# A nanobody against cobalamin biosynthesis protein CbiX

The starting design is a 122-residue nanobody that sits across a helix and a neighboring strand of the bacterial protein CbiX. All structures and binding effects described here come from computation rather than experiment.

Target sequence: MSLPHIILAAHGSRRTESNQEVRRLAEQLGAGLDGAQVRAAFLEFEKPTIADALHACGREGAESVMVVPYFLTAGRHVTHDLPAVIAETMQKHPQVKVRLLPHLGAFTDLSQLLLGRLFTTLGTPQTRQFALR

Starting nanobody: QVQLQESGGGLVQAGGSLRLSCAKSGRTLITYGVGWFRQAPGKEREFVAAIRWSDGSTNYADSVKGRFTILRDKGMNTAYLQMNSLEPEDTAVYYCAAWAYDPGELLMQPFWGQGTQVTVSS

Folding the sequences together gives this model.
């Protein structure tokens, strides 16, 4: 089985620490997928850009690429900028298919993740009592 | 599925003009860009021009800058390629392509027309 090409797409920041959080997540995803190639890439302020990452996938002979938008909500970057950059870059690699996942806020399990964190932090007496037993 | 139909090709003398049309019909998908490509006999298909569907920003191959203009009409679901100052080297089959996103498949891919012949005689 060939390893998938995955791009973790973020806005980018002039703050290096913010961009390193994205890179660490990409590394964790790659490790969790048995060494899949997961690249962090950015719309602004940081390299590689989304286009750079897609070009690299194309040069490596990828037939398909999965793009994971690391955005919480469907603002202009999710609905316009990211798909536009993908579409424009694909014009130079017409053999590549791109699977573009929904942004994080569209995942149906996000609310359950947040509720779990809220219960851990705020806790209701009944819920905490059952969990601590 | 998305259907693309090119029209407007034909025979023209060098220095002349043609306008190509690319009408998009069929299944409604989110279209992010439309481009024109061309293929001369014995050569690979090459990029000519593209337009971003939302805001109309354009990109051109160096060989056609200043001579070709890509336009779109969102209401008519149509893109155009105005070709001026045509040269014999512009002779090719011209294809339009639309990059559209299918949210059901989570897939961005090009949809291609069948092509229209442009022949420029010297």
């Amino acid at each position: 089985m060939s390893l998938p090409h995955i791009i973790l797409a973020a806005h980018g920041s002039r703050r290096t620490e913010s961009n390193q959080e994205v890179r660490r997540l990409a590394e964790q995803l790659g490790a969790g997928l048995d060494g899949a190639q997961v690249r962090a890439a950015f719309l602004e302020f940081e390299k590689p850009t989304i286009a750079d990452a897609l070009h690299a996938c194309g040069r490596e002979g990828a037939e398909s690429v999965m793009v994971v938008p690391y955005f919480l909500t469907a603002g202009r970057h999710v609905t316009h900028d990211l798909p536009a950059v993908i579409a424009e870059t694909m014009q130079k690699h017409p053999q590549v298919k791109v699977r573009l996942l929904p942004h994080l806020g569209a995942f149906t399990d996000l609310s359950q993740l947040l509720l779990g964190r809220l219960f851990t932090t705020l806790g209701t007496p009944q819920t905490r009592q059952f969990a601590l037993r | 599925q998305v259907q693309l139909q090119e029209s407007g090709g034909g025979l023209v003398q060098a220095g002349g003009s043609l306008r190509l049309s690319c009408a998009k019909s069929g299944r409604t998908l989110i279209t992010y860009g439309v481009g024109w490509f061309r293929q001369a006999p014995g050569k690979e298909r090459e990029f000519v021009a593209a337009i971003r569907w939302s805001d109309g920003s354009t990109n051109y191959a160096d060989s056609v800058k200043g001579r070709f203009t890509i336009l779109r009409d969102k209401g008519m679901n149509t893109a155009y390629l105005q070709m001026n100052s045509l040269e014999p080297e512009d002779t090719a089959v011209y294809y339009c392509a639309a990059w559209a996103y299918d949210p059901g498949e989570l897939l961005m891919q090009p949809f291609w027309g069948q092509g229209t012949q442009v022949t420029v005689s010297s």

Numbering runs sequentially along each chain, without an antibody scheme. The nanobody's CDR3 loop lines the strand, where Glu105, Leu106 and Met108 use their backbones to hydrogen-bond to target Arg99, Leu100 and Val98, respectively. Binder Tyr32, Trp99 and Met108 rest against the helix, while Arg52 forms a salt bridge with target Glu88.

1. What comes of arginine in place of Gly33 and serine in place of Arg52? The candidate ranks better and becomes the parent sequence. Ser52 gives up the salt bridge, but where glycine made no lasting contact, Arg33 lies against target Ala87 and Glu88 and hydrogen-bonds to Gln91. A long side chain with a polar tip may serve better from this position, though the two substitutions are not tested separately.

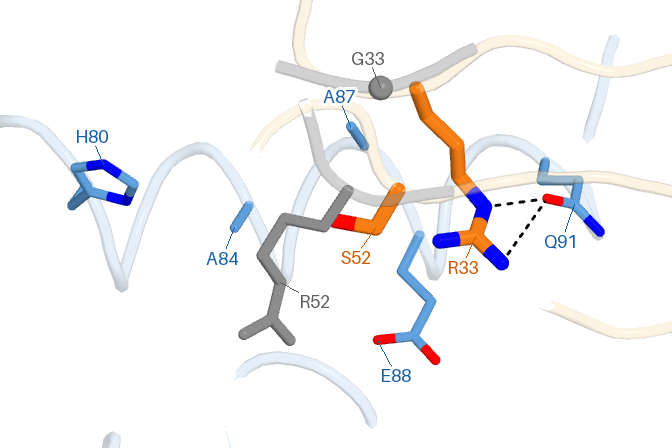
Arginine in place of Gly33 and serine in place of Arg52 near target Ala87, Glu88 and Gln91, with old side chains gray, new ones orange and target residues blue. Throughout, dashed lines are the polar contacts of just the one model drawn; the text goes by what most predictions agree on, which may be fewer bonds.

2. How does the nanobody fare with aspartate in place of Tyr32 and alanine in place of Met108? It is predicted to bind far worse, and no reliable pose emerges. In the parent, Tyr32 hydrogen-bonds to the backbone of target Thr79, both residues cover target Pro83, and Met108 also reaches target Met90. The shorter replacements probably leave this nonpolar surface uncovered.

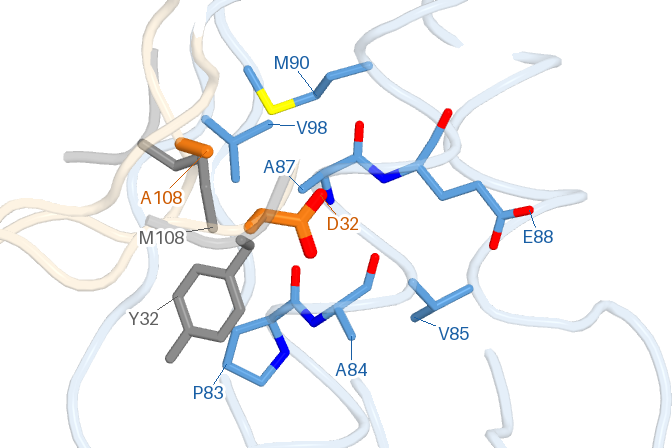
Aspartate in place of Tyr32 and alanine in place of Met108, overlaid on the parent's pose near target Pro83 and Met90.

3. What about glycine in place of both Arg33 and Leu106? The calculation strongly disfavors the pair and cannot place the binder with confidence. Glycine has no side chain to replace arginine's against the helix or leucine's against target Pro102, and it may also loosen CDR3.

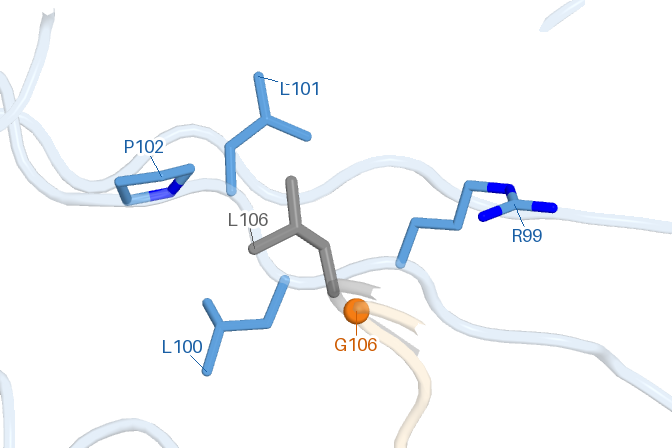
Glycine in place of Leu106 beside target Leu100, Leu101 and Pro102.

4. Does the ranking move with proline in place of Ser54 and phenylalanine in place of Tyr101? It stays about level, and the parent sequence is retained. Either residue at 54 only grazes target His80. Phe101 still lies against target Leu100 but lacks the hydroxyl to bond with its backbone, suggesting that this bond is dispensable.

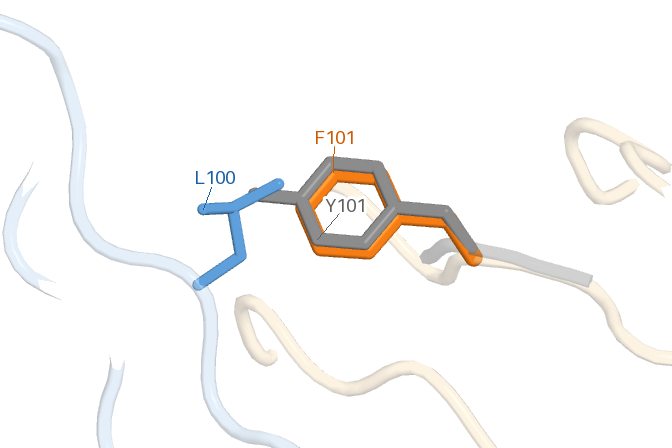
Phenylalanine in place of Tyr101 beside target Leu100.

5. What follows from histidine in place of Arg33 and tyrosine in place of Trp99? This candidate underperforms in silico by a wide margin, and the binder shifts. Trp99 covers target Ala87, Met90 and Gln91, whereas Tyr99 meets Pro83, Ala84 and Ala87. His33 bonds to the backbone of target Thr79 and leaves Gln91 behind. Binder Phe47, Leu106 and Met108 also lose touch with target Gln91, Pro102 and Met90, respectively, so the cost appears spread across the interface.

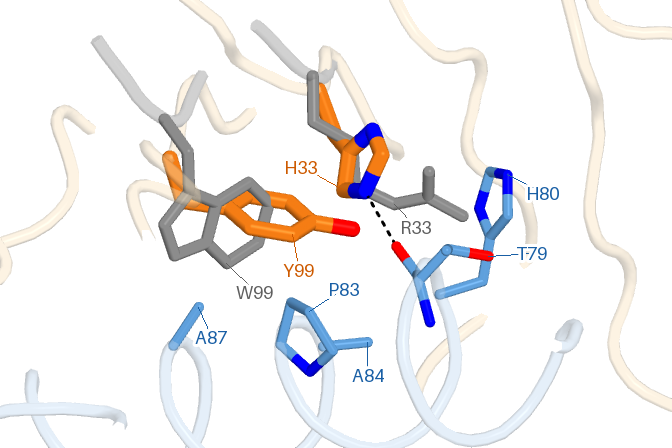
Histidine in place of Arg33 and tyrosine in place of Trp99 near target Thr79, Pro83 and Ala87, with the parent overlaid on the new pose.

6. Where does a candidate rank with leucine in place of Arg33 and phenylalanine in place of Trp99? It ranks far worse, with no dependable pose. Leucine cannot supply arginine's hydrogen bond to target Gln91, and phenylalanine offers the helix less surface than tryptophan. Either loss could contribute.

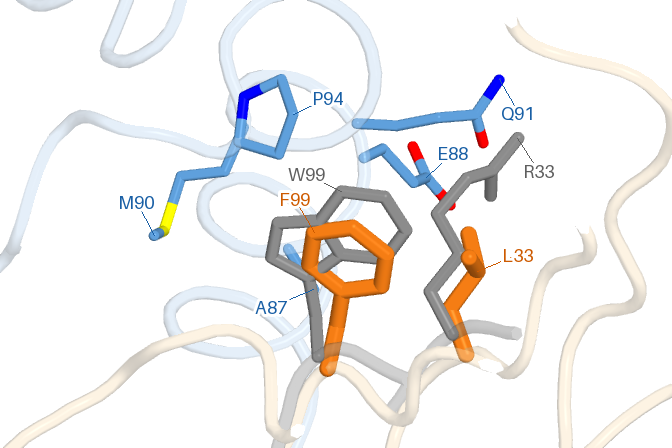
Leucine in place of Arg33 and phenylalanine in place of Trp99 near target Ala87, Glu88, Met90 and Gln91.

7. How does the calculation treat leucine in place of Tyr32 and tryptophan in place of Tyr101? It heavily disfavors them, leaving the binder's position uncertain. Leucine lacks the hydroxyl that can bond to target Thr79, while tryptophan may be too bulky for the space beside target Leu100.

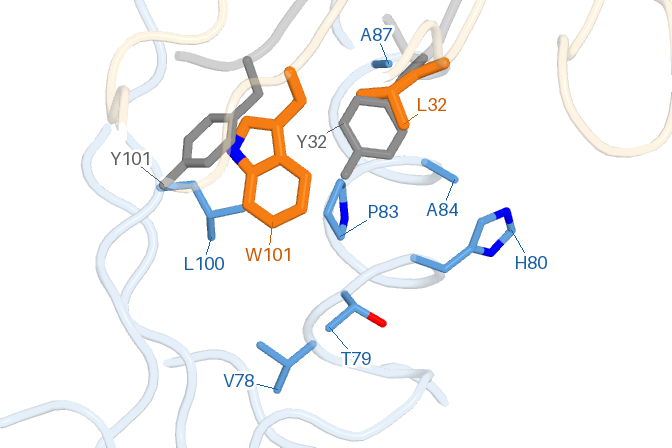
Leucine in place of Tyr32 and tryptophan in place of Tyr101 with target Thr79, Pro83 and Leu100.

8. What happens with histidine in place of Ala50 and phenylalanine in place of Trp99? Predicted binding is much worse, and no convincing complex forms. Ala50 only brushes target Gln91, so a ring there might crowd that residue just as the smaller ring at 99 gives it less cover.

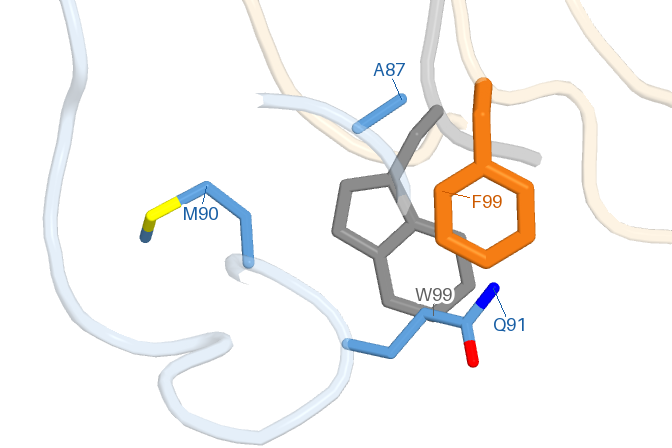
Phenylalanine in place of Trp99 near target Ala87, Met90 and Gln91.

9. What is the effect of tyrosine in place of Glu105 and valine in place of Leu106? The candidate ranks far below the parent, its pose unresolved. Both original residues bond to the strand through their backbones, but side chains influence backbone shape. The replacements may distort that stretch, and valine may fall short of target Pro102.

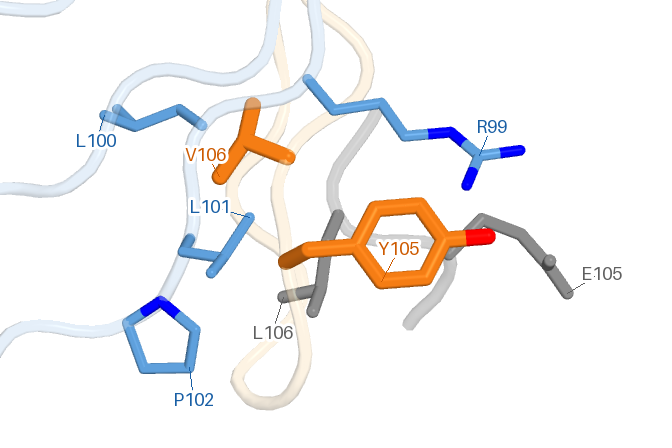
Tyrosine in place of Glu105 and valine in place of Leu106 along target Arg99 to Pro102.

10. How do proline in place of Tyr101 and asparagine in place of Leu107 perform? Together they underperform severely in silico and yield no trustworthy pose. Leu107 makes only glancing contact with the strand, so proline is the likelier cause: it removes the aromatic ring from target Leu100 and constrains the loop. An effect of asparagine cannot be excluded.

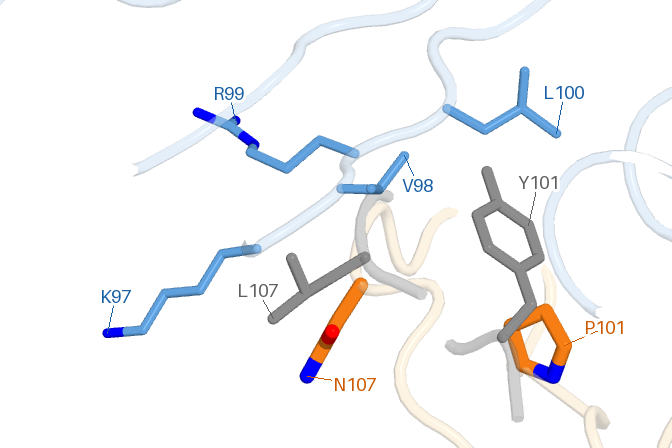
Proline in place of Tyr101 and asparagine in place of Leu107 along target Lys97 to Leu100.

11. What results from asparagine in place of Ala50 and alanine in place of Ser54? The candidate is predicted to bind far worse. Asn50 presses against target Gln91 and hydrogen-bonds to it, while Ala54 drops a faint contact with target His80. Binder Arg33 gains a salt bridge and Asn59 a hydrogen bond, both to target Glu88, and Met108 reaches target Ile86. However, Arg33 loses target Ala87 and its bond to Gln91, and binder Phe47 loses Gln91 too. The original arrangement seems worth more than these gains.

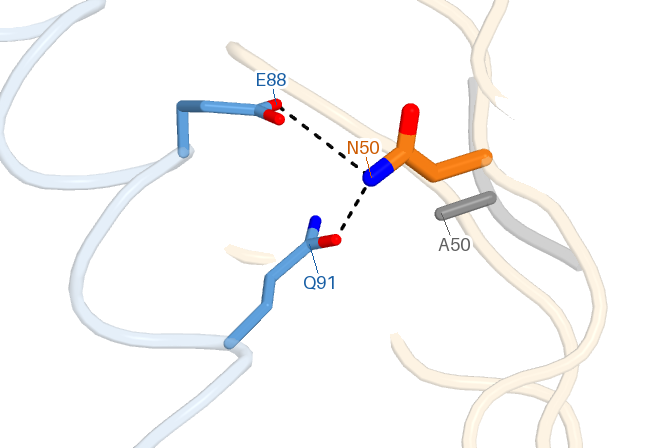
Asparagine in place of Ala50 near target Glu88 and Gln91.

12. How does phenylalanine in place of Trp99 combine with aspartate in place of Leu106? The combination ranks far worse. Phe99 touches the same helix residues as tryptophan, and Met108 gains target Ile86. Asp106 keeps the backbone bond to target Leu100 but loses Pro102. A charge probably suits that nonpolar patch poorly, although the smaller ring at 99 may share the blame.

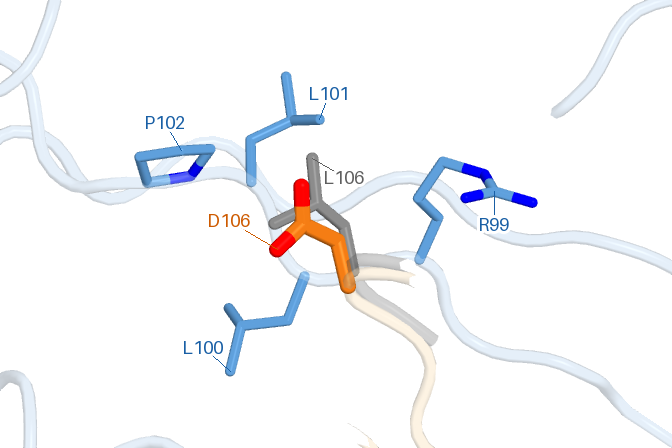
Aspartate in place of Leu106 beside target Leu100 and Pro102.

13. What do tryptophan in place of Tyr32 and arginine in place of Tyr101 bring? The pair is strongly disfavored by the calculation, which settles on no clear pose. Tryptophan may not reproduce tyrosine's fit against target Thr79 and Pro83, and arginine brings a flexible, charged chain where a ring met target Leu100.

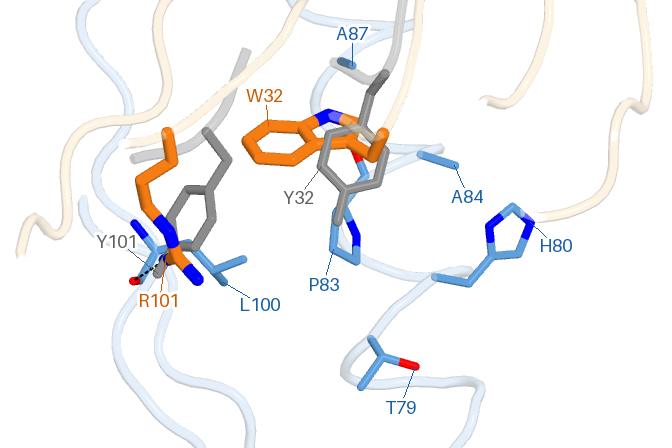
Tryptophan in place of Tyr32 and arginine in place of Tyr101 with target Thr79, Pro83 and Leu100.

14. How does a candidate compare with the parent given glutamine in place of Asn59 and methionine in place of Leu106? It outperforms it in silico and becomes the parent sequence. Glutamine, one carbon longer, turns a marginal contact with target Gln91 into a hydrogen bond. Met106 keeps the backbone bond to target Leu100 and the contact with Pro102, and adds Leu101. Extra reach plausibly helps at either position.

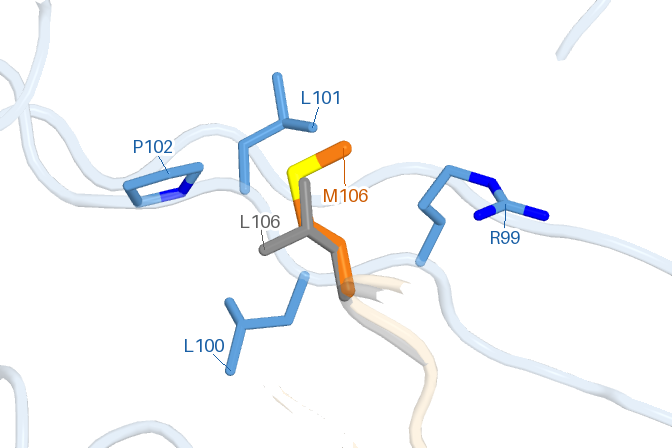
Methionine in place of Leu106 beside target Leu100, Leu101 and Pro102.

15. What is predicted for glutamate in place of Leu107 and tyrosine in place of Met108? Computed binding is far worse, with no credible placement. Met108 nestles against target Pro83, Ala87 and Met90 while its backbone bonds to Val98, and a rigid ring may not fit there. Leu107 only skims the strand, so the contacts say little about glutamate's role.

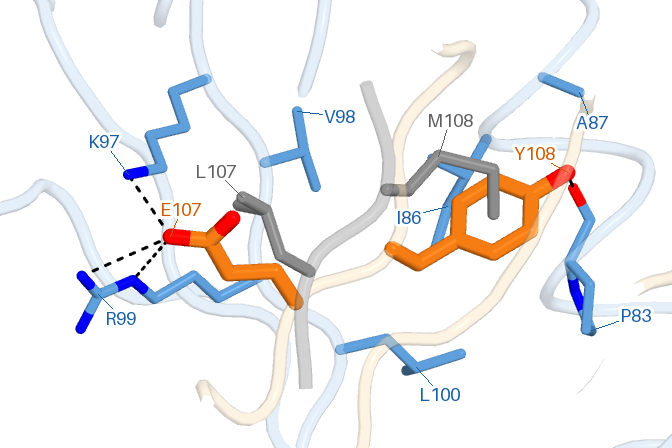
Glutamate in place of Leu107 and tyrosine in place of Met108 near target Pro83, Ala87 and Val98.

The best design is candidate 14, which carries Arg33, Ser52, Gln59 and Met106. It ranks far better than the starting design, though confidence in its modelled interface is moderate.

Final nanobody: QVQLQESGGGLVQAGGSLRLSCAKSGRTLITYRVGWFRQAPGKEREFVAAISWSDGSTQYADSVKGRFTILRDKGMNTAYLQMNSLEPEDTAVYYCAAWAYDPGEMLMQPFWGQGTQVTVSS

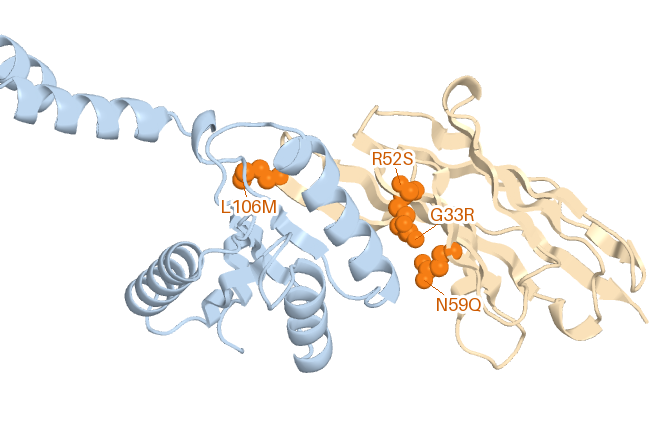
The final complex, with the target pale blue, the binder pale orange and side chains that differ from the start as orange spheres.

The predictions favor a binder that holds helix and strand together. On the helix, they favor Tyr32 against target Thr79 and Pro83, the broad ring of Trp99 over target Ala87 and Met90, and long polar side chains, Arg33 and Gln59, bonding to target Gln91. Along the strand, they favor backbone hydrogen bonds from binder positions 105, 106 and 108, flexible nonpolar side chains at 106 and 108, and tyrosine or phenylalanine at 101.

Since the substitutions all come in pairs, advice on any single position is an inference. The calculations argue against replacing Tyr32, Arg33, Trp99 or Met108, putting a larger polar residue at 50, shortening or charging the side chain at 106, and placing proline, arginine or tryptophan at 101.